Scientist: The target is a fasciclin domain-containing protein: MTLNRRIVLKGIGIAGVATVFGTGVGAANGPGKGVAPGEETIAEIADAAGFDLLLAAVDYIAETNPDSELVAGLLNDEQYTVFAPTDDAFTALLEAIELESFADIDEALGAGTVEAVVSYHVTTGRRASNSVVPPRGERRIETLLDGARFTVNAEGAITAVGNTATIVDADISASNGIIHVIDSVLLPLEL

The starting minibinder is: QSEREIRIEMFRMWFEAVQIWPKNIRRDFHEAIERGNLSLEEFVRLIERFMRRYERERRRRRRR

Here is the predicted structure of the unmutated complex.
């Protein structure tokens, strides 16, 4: 397990891994107009940062829908912004709905549900925190789940249709987008 | 039935319905539920309303 992650990280370069965990360095996040691209993809950064359950969901989607445009965008050059739940957030969801795997979710809720939920966490473009977190009030975020939206307030609190979450780490810059870390899995309908 | 079981059933109904509908109907439905907090009865009525709209719009497109 740890060796497999080391092999993947060697493929993307050692400097890239160190840069990922150094994203808190101010030079990587330019002023005002957005965040300069990093050297690693969203998936590579998520792997290095330990978003194991998010990546497992992406792998599950790739296996069950090989033509997924969501997966293609996350792995390649499509500019996406991902509101990435922590592993604890995914574990809390699975516990709350009393299911054990992504396949269990699709069996219980319908084939393609996991992809729909992950799509709800993704918006197009490089949406840095200054684009998604308003100075006051709330800002609507369009998602890859067509027609489904959530809002972000000035405190970084997210109101999804089914629940709430908070941005806990923002502006992680990838070559193909931006990651904002959130503390709950966003639901397009209450569960 | 427990509250959780009701929520799972509503989620199933939502997901099955939205896979049938074209983009314009999905977007309007998602906007309608965006404010949240619907009872099972309210949700079923909303699904039925949008399914009726889908059938009307499908018939009109066929005639064109």
């Amino acid at each position: 397990m740890t060796l497999n992650r080391r092999i993947v990280l060697k493929g993307i370069g050692i400097a890239g891994v160190a840069t990922v965990f150094g994203t808190g360095v101010g030079a990587a996040n330019g002023p005002g107009k957005g965040v300069a691209p990093g050297e690693e993809t969203i998936a590579e950064i998520a792997d290095a940062a330990g978003f194991d359950l998010l990546l497992a969901a992406v792998d599950y989607i790739a296996e069950t829908n090989p033509d997924s445009e969501l997966v293609a965008g996350l792995l390649n050059d499509e500019q996406y912004t991902v509101f990435a739940p922590t592993d604890d957030a995914f574990t809390a969801l699975l516990e709350a709905i009393e299911l054990e795997s992504f396949a269990d979710i699709d069996e219980a809720l319908g084939a393609g549900t996991v992809e729909a939920v992950v799509s709800y966490h993704v918006t197009t473009g490089r949406r840095a925190s200054n684009s998604v977190v308003p100075p006051r009030g709330e800002r609507r975020i369009e998602t890859l789940l067509d027609g489904a939206r959530f809002t972000v307030n000035a405190e970084g609190a997210i109101t999804a249709v089914g629940n709430t979450a908070t941005i806990v780490d923002a502006d992680i810059s990838a070559s193909n987008g931006i990651i904002h870390v959130i503390d709950s899995v966003l639901l397009p309908l209450e569960l | 039935q427990s509250e959780r079981e009701i929520r799972i059933e509503m989620f199933r109904m939502w997901f099955e319905a939205v896979q049938i509908w074209p983009k314009n109907i999905r977007r309007d439905f998602h906007e309608a539920i965006e404010r949240g907090n619907l009872s099972l009865e309210e949700f079923v009525r909303l699904i039925e309303r949008f399914m009726r709209r889908y059938e009307r719009e499908r018939r009109r497109r066929r005639r064109r």

Colleague: Every structure and outcome here comes from a structure prediction model, and none from a binding measurement.

Scientist: The first round is W21F, in a binder loop with no lasting target contact. What happens?

Colleague: The design is more likely to bind, by the model, and becomes the template. F21 also stays off the target. Binder R26 gains packing against target D146, while binder R27 and E34 each lose a salt bridge, so the contacts don't explain the gain.

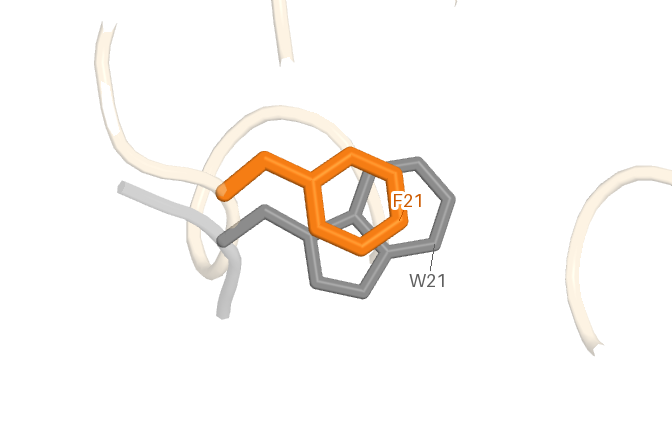
W21F, with the old side chain gray and the new one orange; target residues, blue in other close-ups, are too distant to appear. The close-ups each come from a single predicted structure, whose polar contacts are dashed; the text counts only contacts that most of the models share.

Scientist: And W14Y? That helix 1 tryptophan rests on target L145, P188 and L189.

Colleague: It is predicted to diminish binding, so W14 stays. Tyrosine keeps P188 and L189 but misses L145, and binder R4 loses its salt bridge to target E98. The smaller ring may cover too little of the hydrophobic patch in this template.

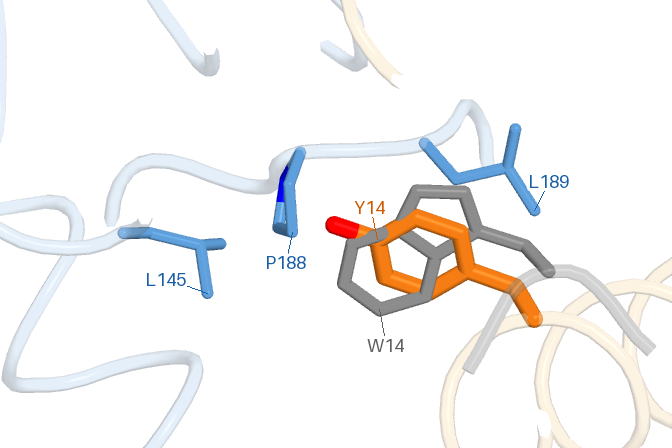
W14Y beside target L145, P188 and L189.

Scientist: In helix 2, binder E34 forms a salt bridge with target R149. What does E34W do?

Colleague: By the model, it makes binding less likely, and it is dropped. Tryptophan spreads over target F150, T151, T159, A160 and V161, while binder E31 pairs with target R140 and R149. Those additions apparently don't make up for removing the acid at 34.

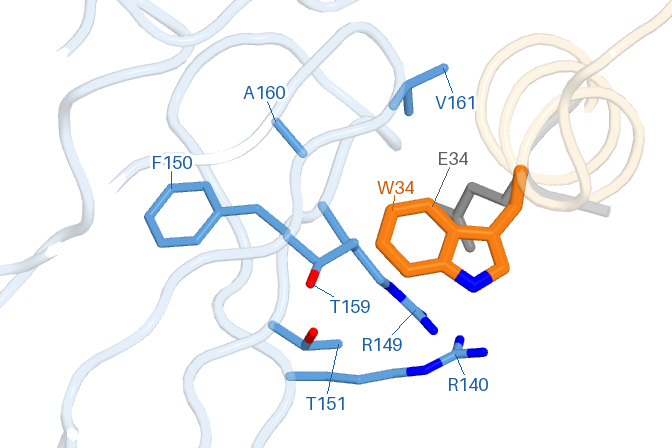
E34W with target R140, R149, F150, T151, T159, A160 and V161.

Scientist: What about F15I? The helix 1 phenylalanine lies across target G110, A111, G112, T113 and A116.

Colleague: That change is predicted to boost binding and joins the template. Isoleucine touches just G110 and T113, while binder H30 reaches target L145 and binder E34 regains target R140. A compact hydrophobic side chain may fit this glycine-rich loop more easily, letting helix 2 settle.

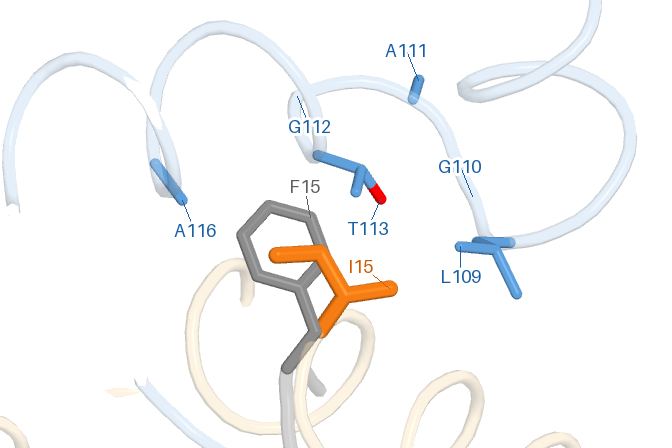
F15I against target residues L109 through T113 and A116.

Scientist: W14Y comes up again, now alongside I15, with the tryptophan still on target L145, P188 and L189. How does it fare?

Colleague: Predicted binding is about the same, and the template keeps W14. Tyrosine again gives up L145, but binder F11 gains target P188, and binder Q19 hydrogen-bonds to the backbone of target A111. The cost of the smaller ring seems to depend on its neighbours.

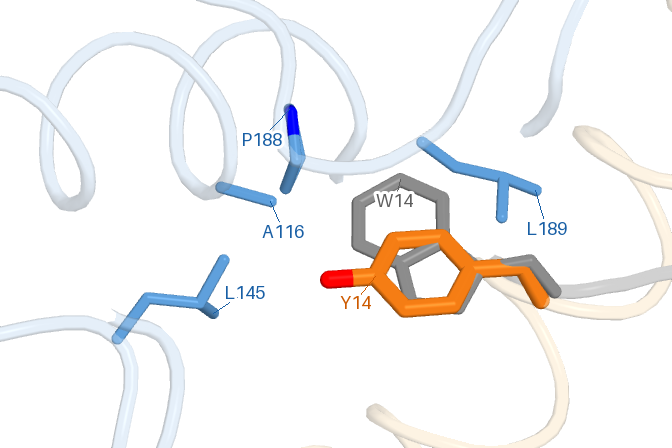
W14Y with target A116, L145, P188 and L189.

Scientist: Binder I8, in helix 1, only grazes target L109 and L191. What comes of I8A?

Colleague: The model sees little difference, so I8 remains. Alanine brushes the same residues, suggesting that bulk here contributes little.

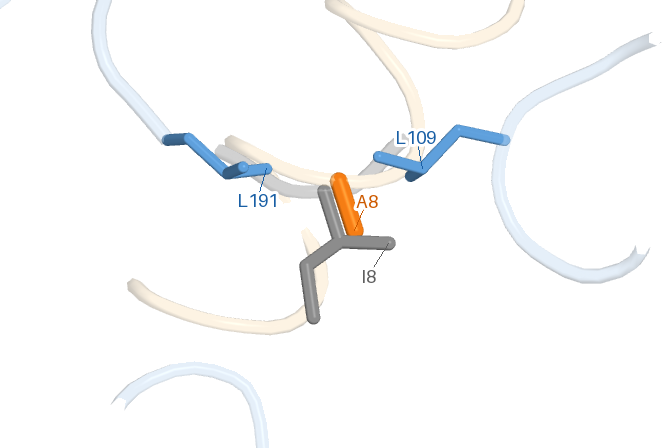
I8A near target L109 and L191.

Scientist: This round combines W14Y, R26S, S39N and V44A. Binder W14 sits on target L145, P188 and L189, and R26 in helix 2 pairs with target D146. The binder's loop residue S39 and helix 3 residue V44 have no regular partner on the target.

Colleague: Together they make the design more likely to bind, by the model, and all four enter the template. Y14 holds P188 and L189, while binder V18 takes over L145. S26 packs against D146 and hydrogen-bonds to its backbone; N39 and A44 remain outside the interface. V18 may compensate for the smaller ring, but no single change can be credited.

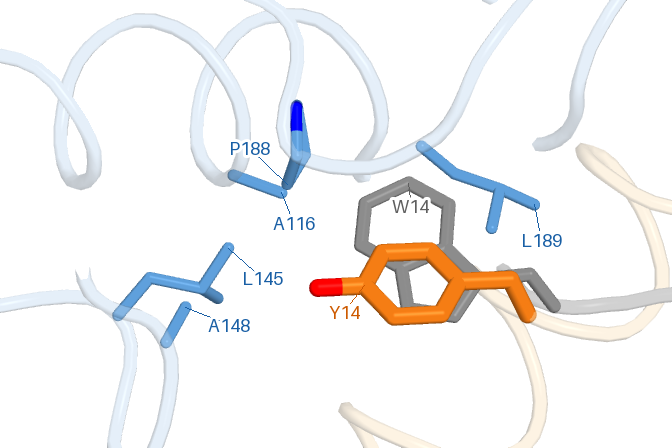
W14Y among target A116, L145, A148, P188 and L189.

Scientist: Binder R7, in helix 1, lies against target E190 and L191, with a salt bridge to E190. What about R7F?

Colleague: Binding is predicted to diminish, so R7 is retained. Phenylalanine contacts target L109 and L191 but leaves E190, and binder F11 loses L191. The ring probably sacrifices a useful charge pair while competing for surface that was already covered.

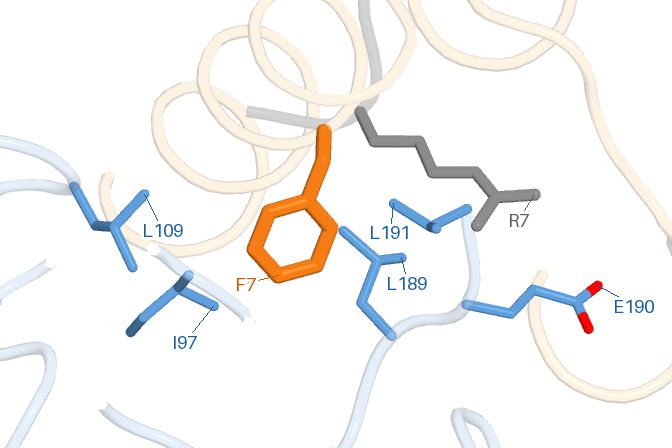
R7F with target I97, L109, L189, E190 and L191.

Scientist: And I15H, where the binder's isoleucine now touches target T113?

Colleague: That design is far less likely to bind, by the model, and is set aside. Histidine meets target G110, G112 and T113, hydrogen-bonding to the A111 and T113 backbones and the T113 side chain. Those bonds may not repay the cost of stripping water from a polar ring.

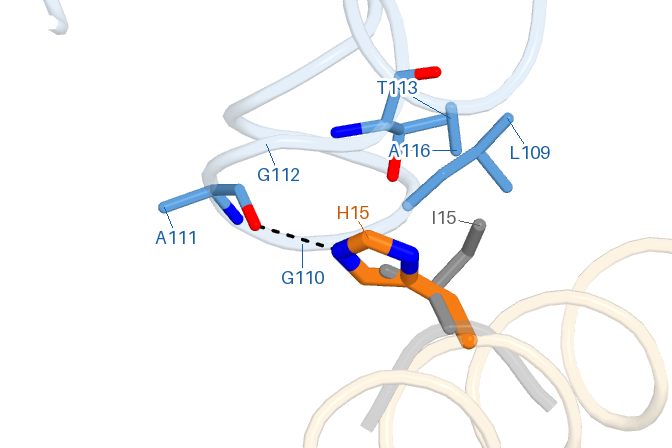
I15H beside target residues L109 through T113 and A116.

Scientist: E31K reverses a charge in the binder's helix 2, where the glutamate just brushes target R149. Does it matter?

Colleague: Predicted binding hardly moves, and E31 stays. Lysine also only skims R149, probably too loosely for its charge to count.

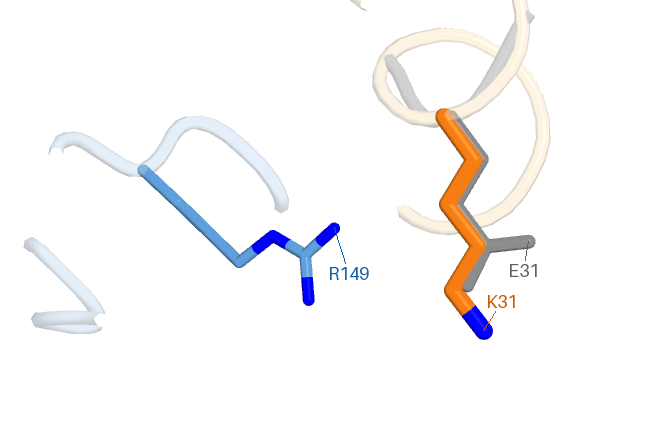
E31K near target R149.

Scientist: What does Y14I do? The binder's tyrosine rests against target P188 and L189.

Colleague: It is predicted to diminish binding sharply, so Y14 is kept. The model cannot place this binder reliably, leaving no contacts to interpret. Aromatic rings stack well on proline, and a short, branched side chain presumably cannot supply that broad face.

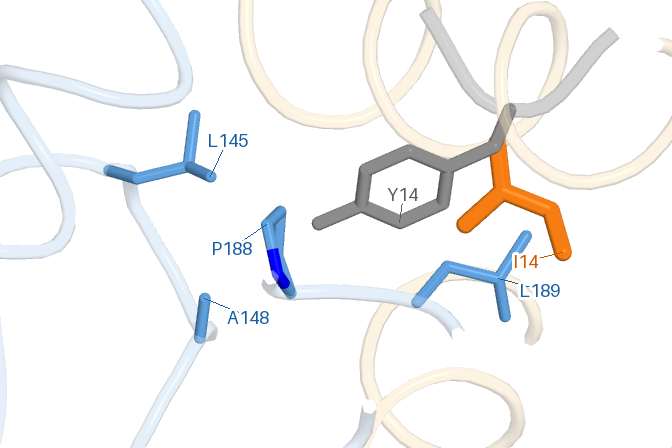
Y14I, laid onto the template's pose, with target L145, A148, P188 and L189.

Scientist: Next come R7K, I15Y, K23R and I33F together. Binder R7 engages target E190 and L191, and binder I15 touches target T113. In helix 2, K23 grazes target D146, and I33 grazes target V161 and L189.

Colleague: By the model, binding becomes much less likely, and none is adopted. No dependable arrangement of the complex emerges. A large, partly polar ring at 15 would echo the histidine result, but any of the four could be responsible.

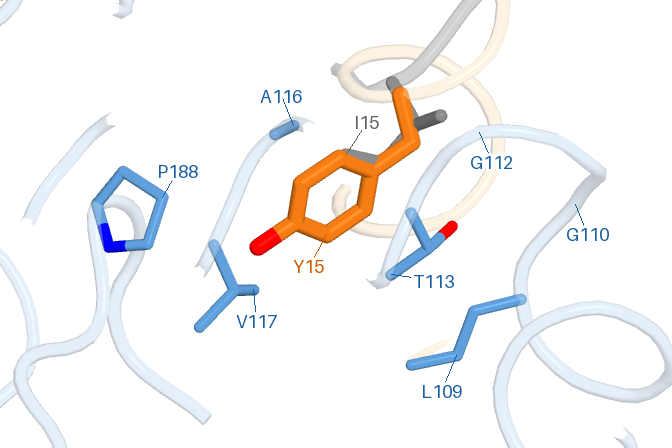
I15Y with target L109, G110, G112, T113, A116, V117 and P188.

Scientist: How about L46I, at a helix 3 position with no persistent target contact?

Colleague: The design is predicted to be about as likely to bind, and L46 remains. Isoleucine is similarly hydrophobic and likewise stays off the target.

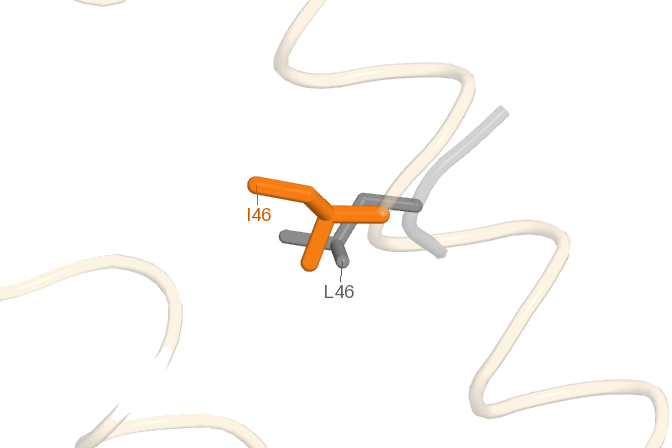
L46I, with no target residue near enough to draw.

Scientist: Now Y14F, Q19R, H30T and E31S. Binder Y14 covers target P188 and L189, and Q19 in helix 1 bonds to the target's A111 backbone. In helix 2, H30 bonds to the target's D146 backbone and rests on G147 and A148, while E31 skims target R149.

Colleague: The combination is predicted to diminish binding greatly, so the template stands. F14 and T30 preserve their predecessors' contacts, and S31 lightly touches G147 and R149. R19 meets A111 without the hydrogen bond, and binder V18 loses target L145. These losses may contribute, but they neither clearly explain so large a drop nor isolate a cause.

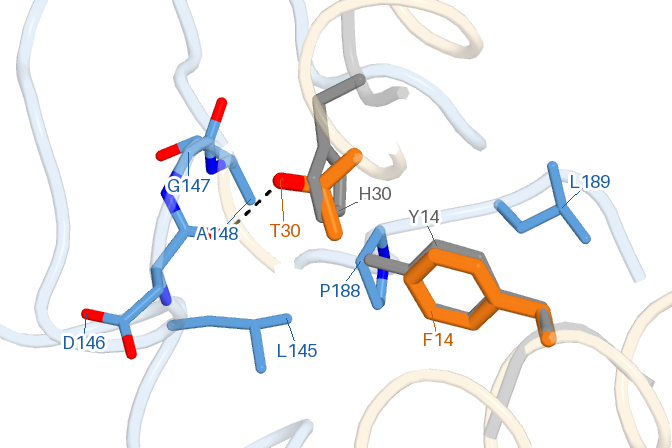
H30T and Y14F with target L145, D146, G147, A148, P188 and L189.

Scientist: Binder R4, in helix 1, bonds to the backbone of target I97 and forms a salt bridge with target E98. What follows from R4Q?

Colleague: Predicted binding is essentially unchanged, and R4 stays. Glutamine only brushes target A96 and I97, so the arginine's interactions appear dispensable, perhaps because water competes for them.

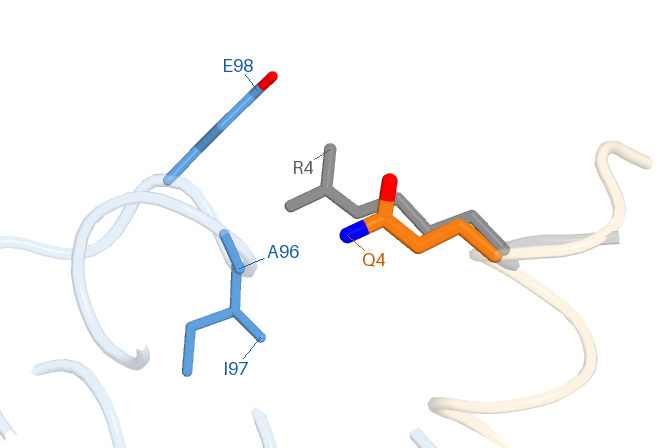
R4Q near target A96, I97 and E98.

Scientist: Which design comes out best overall?

Colleague: The one carrying W14Y, F15I, W21F, R26S, S39N and V44A, which by the model is far more likely to bind than the start: QSEREIRIEMFRMYIEAVQIFPKNISRDFHEAIERGNLNLEEFARLIERFMRRYERERRRRRRR

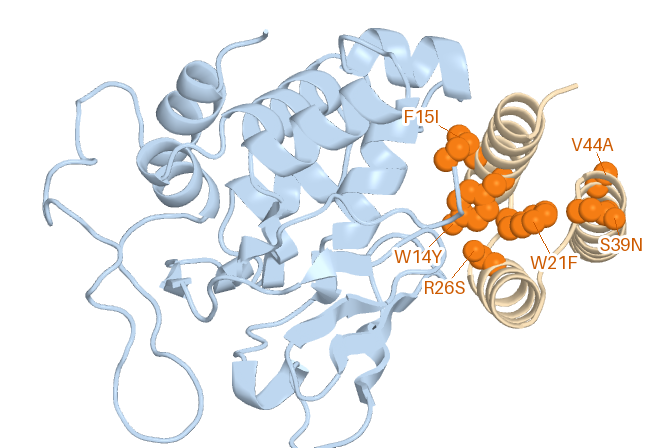
The final complex, with the target pale blue, the binder pale orange and side chains that differ from the start as orange spheres.

Scientist: So what does this target want from a binder?

Colleague: The predictions favor a hydrophobic face on helix 1: F11 against target L109, P188, L189 and L191, an aromatic ring at 14 on target P188 and L189, V18 on target L145, and compact isoleucine at 15 against target T113. Binder F43 also covers target L189.

Around that core, they favor arginine at 7 facing target E190 and glutamate at 34 facing target R140 and R149. The preferred design also hydrogen-bonds to the target backbone, through R12 to E107 and A108, Q19 to A111, and S26 and H30 to D146, though none of those binder residues is changed alone.

Binder positions 4, 8, 31 and 46 tolerate the substitutions tried. The predictions argue against removing the ring at 14, placing a polar ring at 15, or trading the charges at 7 and 34 for aromatics, even when the replacement touches more of the target.